# Designing a minibinder against a PTS system IIA component

The target was a Glc-family IIA component of the phosphotransferase system (PTS) from Ignavigranum ruoffiae, possibly a single domain of the protein. All structures and binding outcomes described here were computed, and none was measured.

Target sequence: MFDFLRKNKNKEEKVKEFDLFAMVDGELVSIEEVEDPVFAQRMMGDGFAFKPTNGEVQSPCQAEILNVFPTKHAIALKNSGVEILLHFGIDTVALEGAPFEVQVQEGDQVSPNTDLAKIDLSAIKEAGKDDIMIVILTNGNETVEEMIIDQYGPVKRGDKIGSIRVK

Starting design: MSELLKALKELREVMKEIKDMEPKEIRLLLYYISKKQGRNVIPVSVDPNVIELLYKGNYIEIRSREQLEEYIKKYEKQ

Computed backbone of the complex, before any changes:
């Protein structure tokens, strides 16, 4: 009885938190700088984005891969109940996966130093598309207490950029 | 009736009009359809010829009215 009460009390007071890292070399920008109002107005959820200088993409956090979309332009991740969508470019579904070499599969466990994809940025630009890389907390209203971005601006892949505190 | 099934049925009613819309207009339309049903249907990718939705960790890809009808029938059995 006494051990039962102690275990329940400790569970209820446990705080969950995980760090966020830069996925690519480039510039970390506010989600509001995305040139699509559905993303920029947080209609799909809170988030942030990268304007990449190259297409070598690592995971932004420790996570499980939930899905790799058939068109390869998006990957869904999960950590501590927080569902995270990585969306590569704007309107890039029309490219039918051609620029995207995804290096992970559903069910994989990844860390911030795990390679997720190699993306041909010039192919995206030649198709007339924006190569901005968007990170969205798709269930954040229900799962995220606070997302902190330490500093926007120039980043190197693997830099710590902030954290998520889970509800 | 699930949020997904309701959203798919609403999409069916506008499928014809989507062919003449810009991707940003399609995304906004699908967002409002999703919001009406509780926001668990996420329009990840939209194009006149391919719509990809995320629902509770699962993706759905729709490239034709025929595929949309197949999904509707599938989820009506649930």
């Amino acid at each position: 009885m006494f051990d039962f009460l102690r275990k329940n009390k400790n569970k209820e007071e446990k705080v969950k938190e995980f760090d966020l890292f830069a996925m690519v070399d480039g510039e970390l920008v506010s989600i509001e700088e995305v040139e699509d109002p559905v993303f920029a107005q947080r209609m799909m959820g809170d988030g942030f984005a990268f304007k990449p200088t190259n297409g070598e993409v690592q995971s932004p956090c420790q996570a499980e891969i939930l899905n790799v979309f058939p068109t390869k332009h998006a990957i869904a991740l999960k950590n501590s109940g927080v569902e995270i969508l990585l969306h590569f470019g704007i309107d890039t579904v029309a490219l039918e996966g051609a620029p995207f070499e995804v290096q992970v599969q559903e069910g994989d466990q990844v860390s911030p130093n795990t390679d997720l994809a190699k993306i041909d940025l010039s192919a995206i630009k030649e198709a007339g598309k924006d190569d901005i890389m968007i990170v969205i907390l798709t269930n954040g209203n229900e799962t995220v207490e606070e997302m902190i971005i330490d500093q926007y601006g120039p980043v190197k892949r693997g830099d710590k950029i902030g954290s998520i505190r889970v509800k | 009736m699930s949020e997904l099934l309701k959203a798919l049925k609403e999409l069916r009613e506008v499928m014809k009009e989507i062919k003449d819309m810009e991707p940003k207009e399609i995304r906004l339309l699908l967002y409002y359809i999703s919001k009406k049903q509780g926001r668990n249907v996420i329009p990840v990718s939209v194009d006149p010829n391919v719509i990809e939705l995320l629902y509770k960790g699962n993706y759905i890809e729709i490239r034709s009215r025929e595929q949309l009808e197949e999904y509707i029938k599938k989820y009506e059995k649930q």

The 78-residue starting design met the target with a helix and a small sheet. On its second helix, R27 formed salt bridges with target D36 and D91, while L28 and Y31 rested on target M43. From the sheet, V44, E52, L54 and Y59 gathered around target F69, and S45 hydrogen-bonded to target H73. Binder R63, in a loop, paired with target E96.

Each step mutated the best design so far and was judged against it. Mutations always refer to the binder.

## Step 1: E52I

E52, on the binder's second strand, lay against target F69 and T71 and hydrogen-bonded to the threonine. With isoleucine there, the model found binding more likely, and E52I was carried forward.

I52 kept the F69 contact but gave up T71. Nearby, binder I42 and V44 reached target M44, although the hydrogen bond from binder G57 to target N67 disappeared. A nonpolar side chain probably suited the aromatic ring better than a carboxylate did.

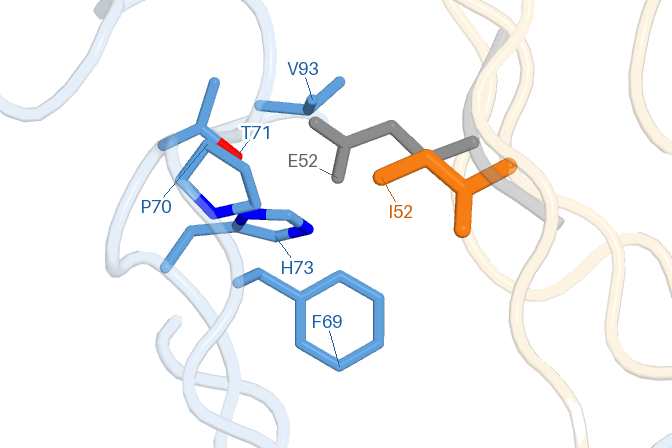
E52I near target F69, T71 and H73, with the old side chain in gray, the new one in orange and target residues in blue. Throughout, dashed lines are the polar contacts of just the one model drawn; the discussion ignores those that don't recur across predictions.

## Step 2: P23R and K24R

On the second helix, P23 rested on target D91, and K24 grazed target D36 and P37. Changing both to arginine was expected to hurt badly, and the pair was dropped.

The model could no longer place the binder reliably. Positive charge near aspartates looks attractive, but the arginines may have crowded the interface, or the helix may have needed its proline.

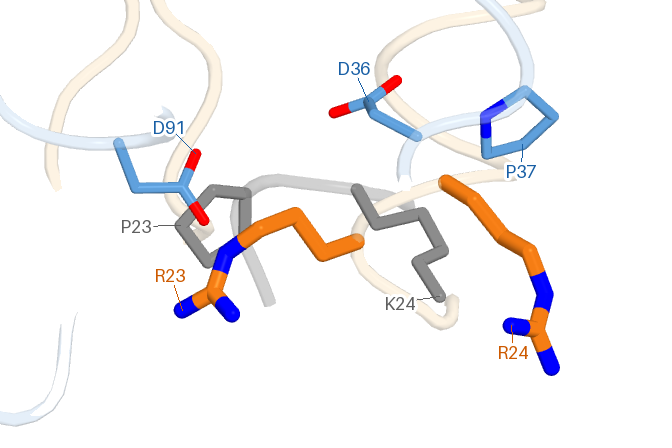
P23R and K24R beside target D36, P37 and D91.

## Step 3: R27N and R39L

Binder R27 bridged to target D36 and D91 and leaned on V38, while the loop residue R39 hydrogen-bonded to the backbone of target M43. Replacing both made the design far less likely to bind, by the model.

No dependable binding geometry emerged. Asparagine cannot form salt bridges and a leucine side chain cannot donate hydrogen bonds, so either loss could have been responsible.

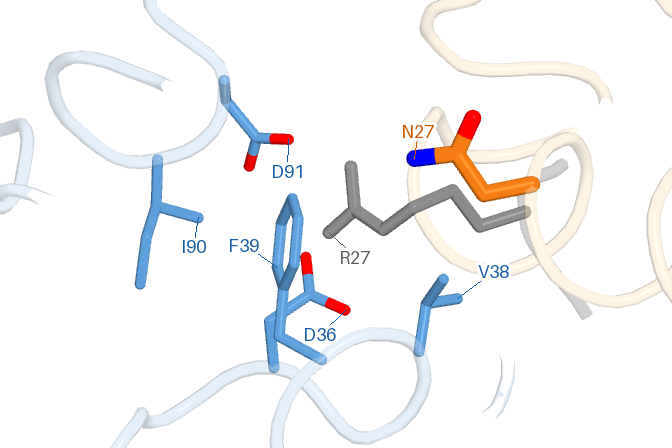
R27N with target D36, V38 and D91.

## Step 4: S45N and D47I

On the first strand, S45 hydrogen-bonded to target H73 and H87 and touched V93, while D47 sat against target A94. Predicted binding fell sharply with these mutations.

The binder's position became uncertain. Asparagine may have fitted poorly beside the histidines, or isoleucine may have disturbed the strand, but the effects could not be separated.

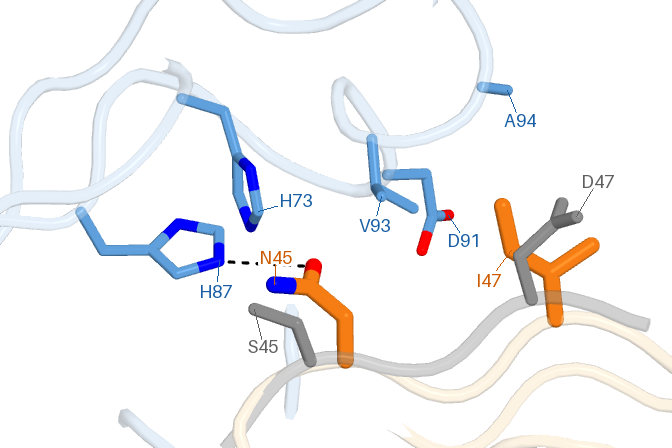
S45N and D47I near target H73, H87, V93 and A94.

## Step 5: Y31A and S45D

Binder Y31 rested on target M43, and S45 engaged target H73, H87 and V93. Together, the mutations were expected to help, and both joined the best design so far.

A31 touched target V38 as well as M43. D45 preserved the histidine hydrogen bonds and also packed against H87, although binder R27 lost its salt bridge to target D91. Alanine may have let the helix settle closer, and a short carboxylate plausibly suited the histidines. Neither mutation could be credited alone.

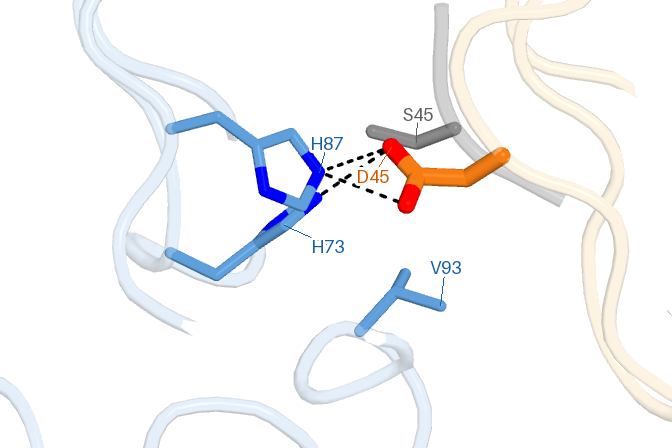
S45D with target H73, H87 and V93.

## Step 6: L28M

L28, on the second helix, contacted target P37 and M43. The model rated the methionine variant less likely to bind, so leucine stayed.

M28 retained those partners and added target V38, so the contacts did not explain the decline. Methionine's greater flexibility may have carried a cost.

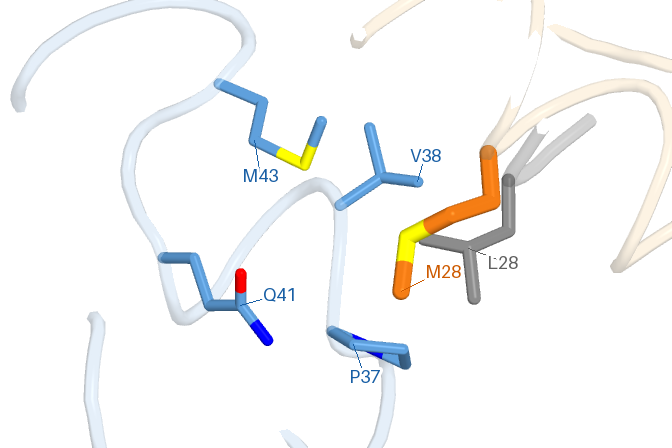
L28M beside target P37, V38 and M43.

## Step 7: D45Q

Binder D45 hydrogen-bonded to target H73 and H87 and lay against V93. Glutamine was predicted to do severe harm and was discarded.

This mutation alone left the model without a trustworthy complex. Because the uncharged serine had been tolerated, extra length seemed a likelier cause than lost charge.

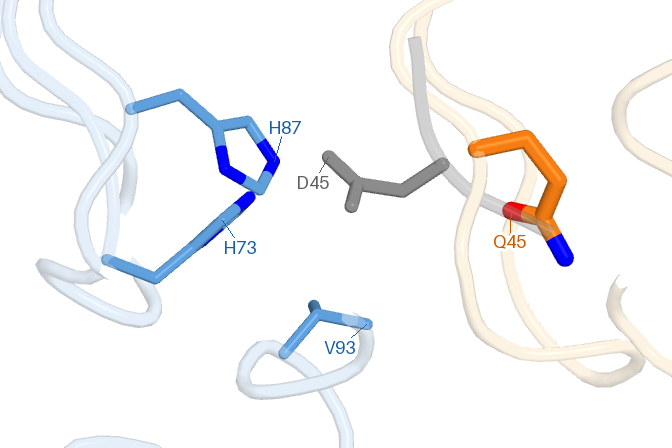
D45Q near target H73, H87 and V93.

## Step 8: R27E

Binder R27 formed a salt bridge with target D36 and packed against V38. Reversing its charge made binding much less likely in the model.

E27 still touched V38, but it brought a negative charge close to target D36 and D91. Repulsion had probably replaced attraction, a reading consistent with the poor result when R27N accompanied R39L.

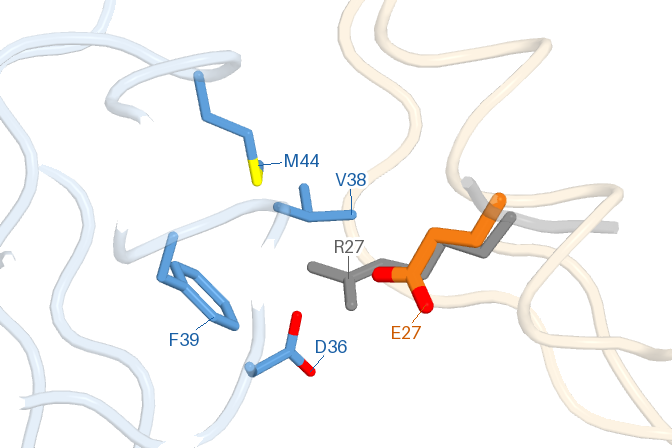
R27E with target D36, V38 and F39.

## Step 9: Y59K

Y59, on the third strand, covered target F69, A76 and L85. Lysine was expected to hurt and was not kept.

K59 held on to F69 but lay toward target N67 and P70, away from A76 and L85. A long, charged side chain may have been ill suited to this largely nonpolar patch.

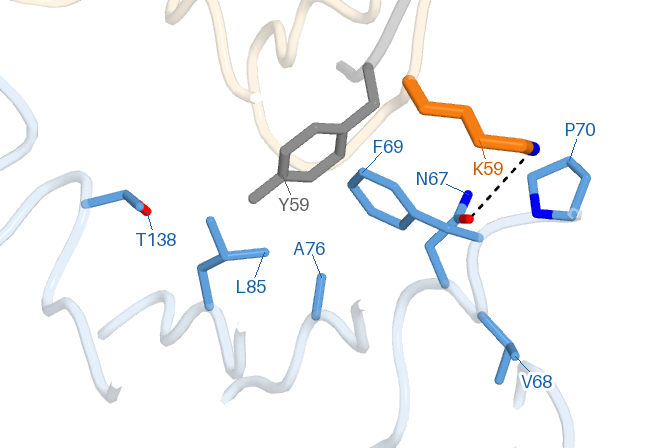
Y59K among target N67, F69, P70, A76 and L85.

## Step 10: N49L

The binder loop residue N49 only brushed target E96. With leucine in its place, the design was less likely to bind, by the model.

L49 found no lasting partner, and nearby binder D47 lost contact with target A94. The contacts offered no clear cause, though asparagine often supports turns that leucine favors less.

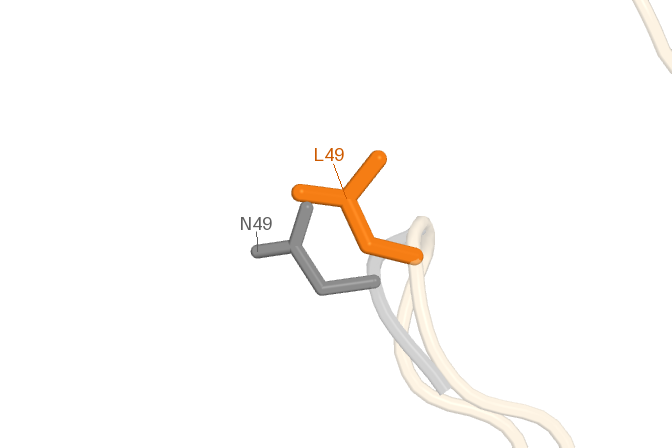
N49L, with the old binder laid onto the new pose and no target residue near enough to be drawn.

## Step 11: V50W

V50, on the second strand, packed against target V93. Tryptophan brought a large drop in predicted binding, so valine remained.

W50 made no consistent target contact, and binder D47 also lost touch with V93. The bulky ring probably could not fit where valine had sat.

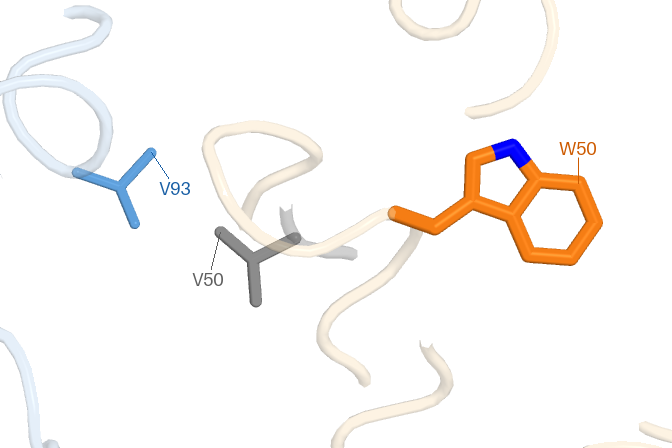
V50W and target V93.

## Step 12: L28K and D45E

Binder L28 lay on target P37 and M43, while D45 engaged target H73, H87 and V93. This pair was expected to hurt greatly and was set aside.

K28 left its nonpolar partners and merely skimmed target V38. E45 kept the histidine hydrogen bonds but placed its charge near target D91. Lost packing and repulsion could both have contributed. Like D45Q, the result was consistent with position 45 needing a short side chain.

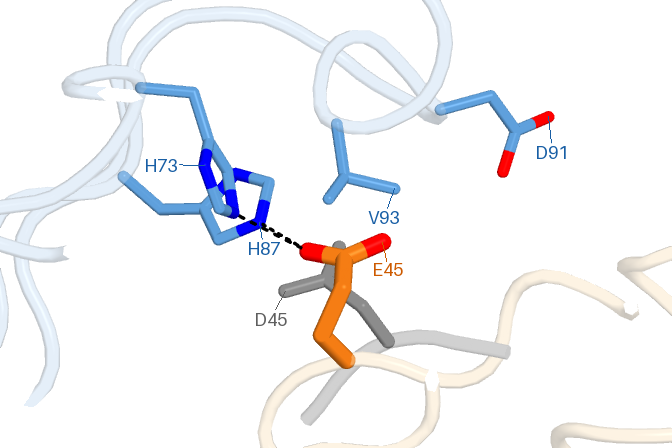
D45E with target H73, H87, D91 and V93.

## Step 13: E61Q

E61, on the third strand, made only glancing contact with target P70. Glutamine left predicted binding about the same, and glutamate was retained.

Q61 packed against P70 without evident benefit, suggesting that charge mattered little here.

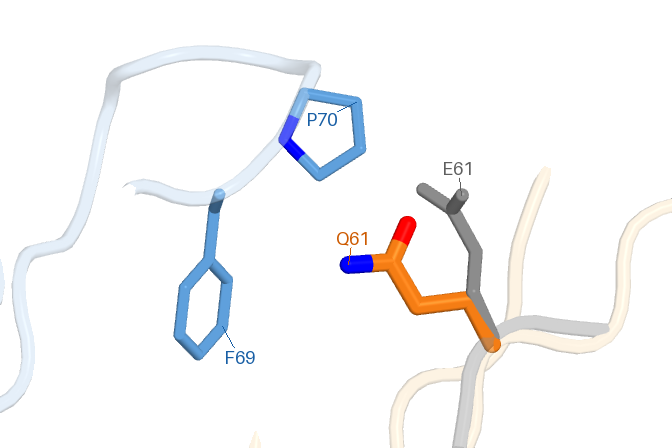
E61Q beside target F69 and P70.

## Step 14: L28M and A31V

On the second helix, L28 touched target P37 and M43, and A31 touched target V38 and M43. The double mutant was less likely to bind, by the model, and was dropped.

M28 now lacked a stable target contact, and V31 reached only M43. Valine may have held the helix away, but L28M had already hurt alone, so the effect of A31V remained uncertain.

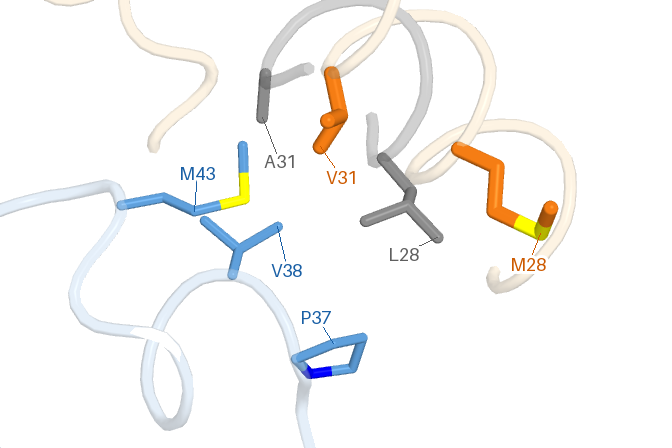
A31V and L28M near target P37, V38 and M43.

## Step 15: N58K and Y59S

On the third strand, N58 had no regular target partner, while Y59 covered target F69, A76 and L85. The model judged the mutant far more likely to bind, and it became the best design so far.

K58 formed a salt bridge with target E106 and hydrogen-bonded to the backbone of L66. S59 still touched target F69 and hydrogen-bonded to N67 through both its backbone and its side chain. The smaller residue may have let the strand approach the target's strand while lysine secured it, but their contributions were not isolated.

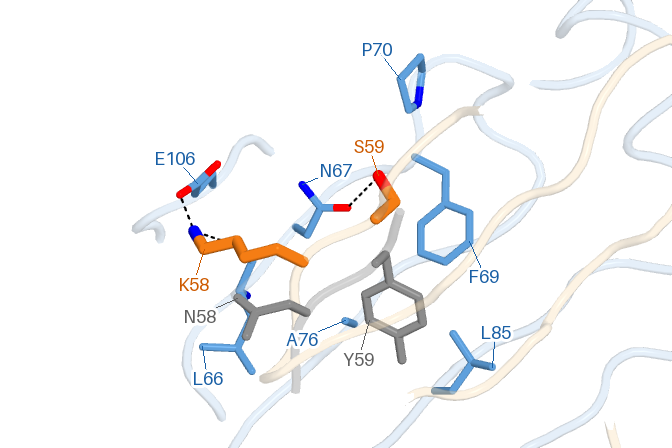
Y59S and N58K with target L66, N67, F69 and E106.

## Step 16: L54E and S59F

L54, on the second strand, packed against target F69 and L85, while binder S59 hydrogen-bonded to target N67 and touched F69. Predicted binding suffered heavily with these mutations, and neither was kept.

E54 lost the nonpolar contacts and sat near the like charge of target E83. F59 packed on target N67, F69 and A76 but lacked the hydrogen bonds. Either change could have caused the decline.

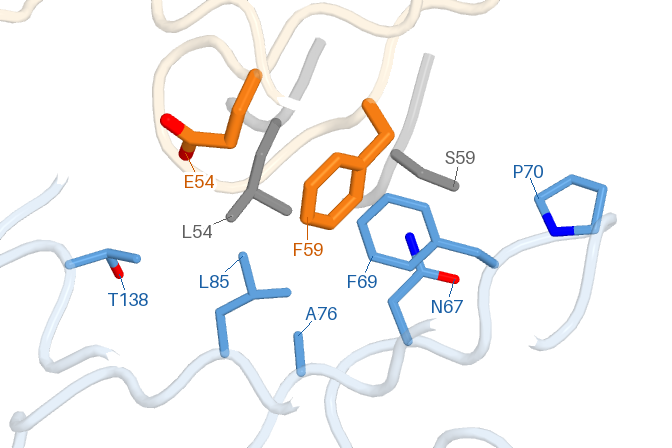
S59F and L54E among target N67, F69, A76 and L85.

## Step 17: K56E and S59A

The binder loop residue K56 lightly touched target E83, and S59 hydrogen-bonded to target N67 and contacted F69. The model saw little difference after these mutations, so the best design so far stood.

E56 still only grazed E83. A59 kept the backbone hydrogen bond and the F69 contact, while binder K58 lost its bond to target L66. Unless the mutations offset each other, small size at position 59 probably mattered more than the hydroxyl.

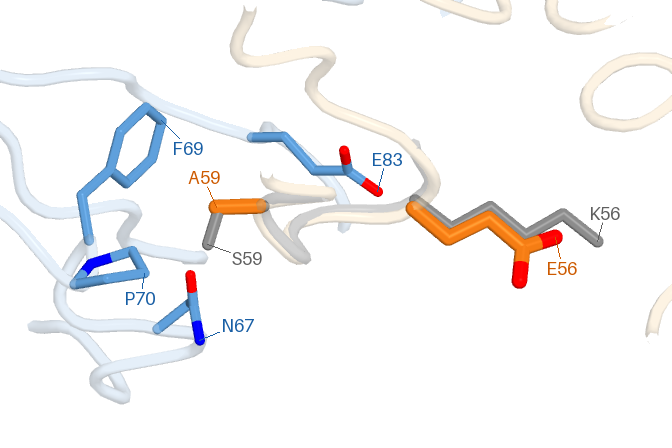
S59A and K56E near target N67, F69 and E83.

## The final design

The best design overall came from step 15 and carried Y31A, S45D, E52I, N58K and Y59S. It was predicted to be far more likely to bind than the starting design, and its interface was modelled with confidence.

Final sequence: MSELLKALKELREVMKEIKDMEPKEIRLLLAYISKKQGRNVIPVDVDPNVIILLYKGKSIEIRSREQLEEYIKKYEKQ

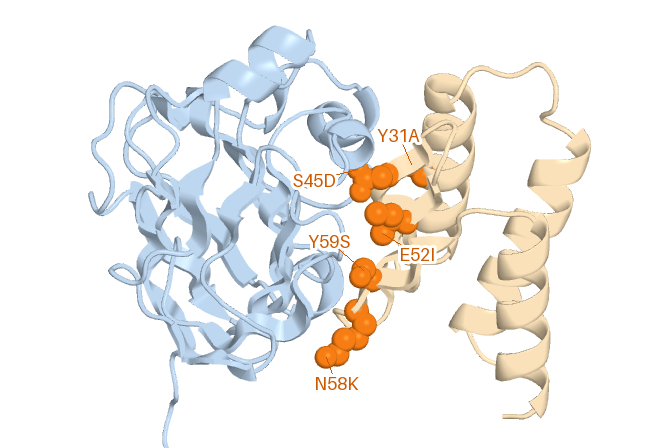
The final complex, with the target in pale blue, the binder in pale orange and side chains that differ from the start as orange spheres.

## What this target wants from a binder

The predictions favored nonpolar cover for target F69 and L85, supplied by binder V44, I52 and L54, and for target V38 and M43, supplied by L28 and A31. Around these patches, they favored arginine at binder position 27 facing target D36, and a short hydrogen-bonding side chain at 45, such as aspartate, facing target H73 and H87. On the third strand, they favored lysine at 58 reaching target E106, together with a small residue at 59 whose backbone bonded to target N67.

The predictions argued against negative charge near target D36 and D91, and possibly E83. They also disfavored longer side chains at binder position 45, tryptophan at 50, methionine at 28, leucine at 49, lysine at 59, and paired arginines at 23 and 24. Binder position 61, and probably 56, left more freedom.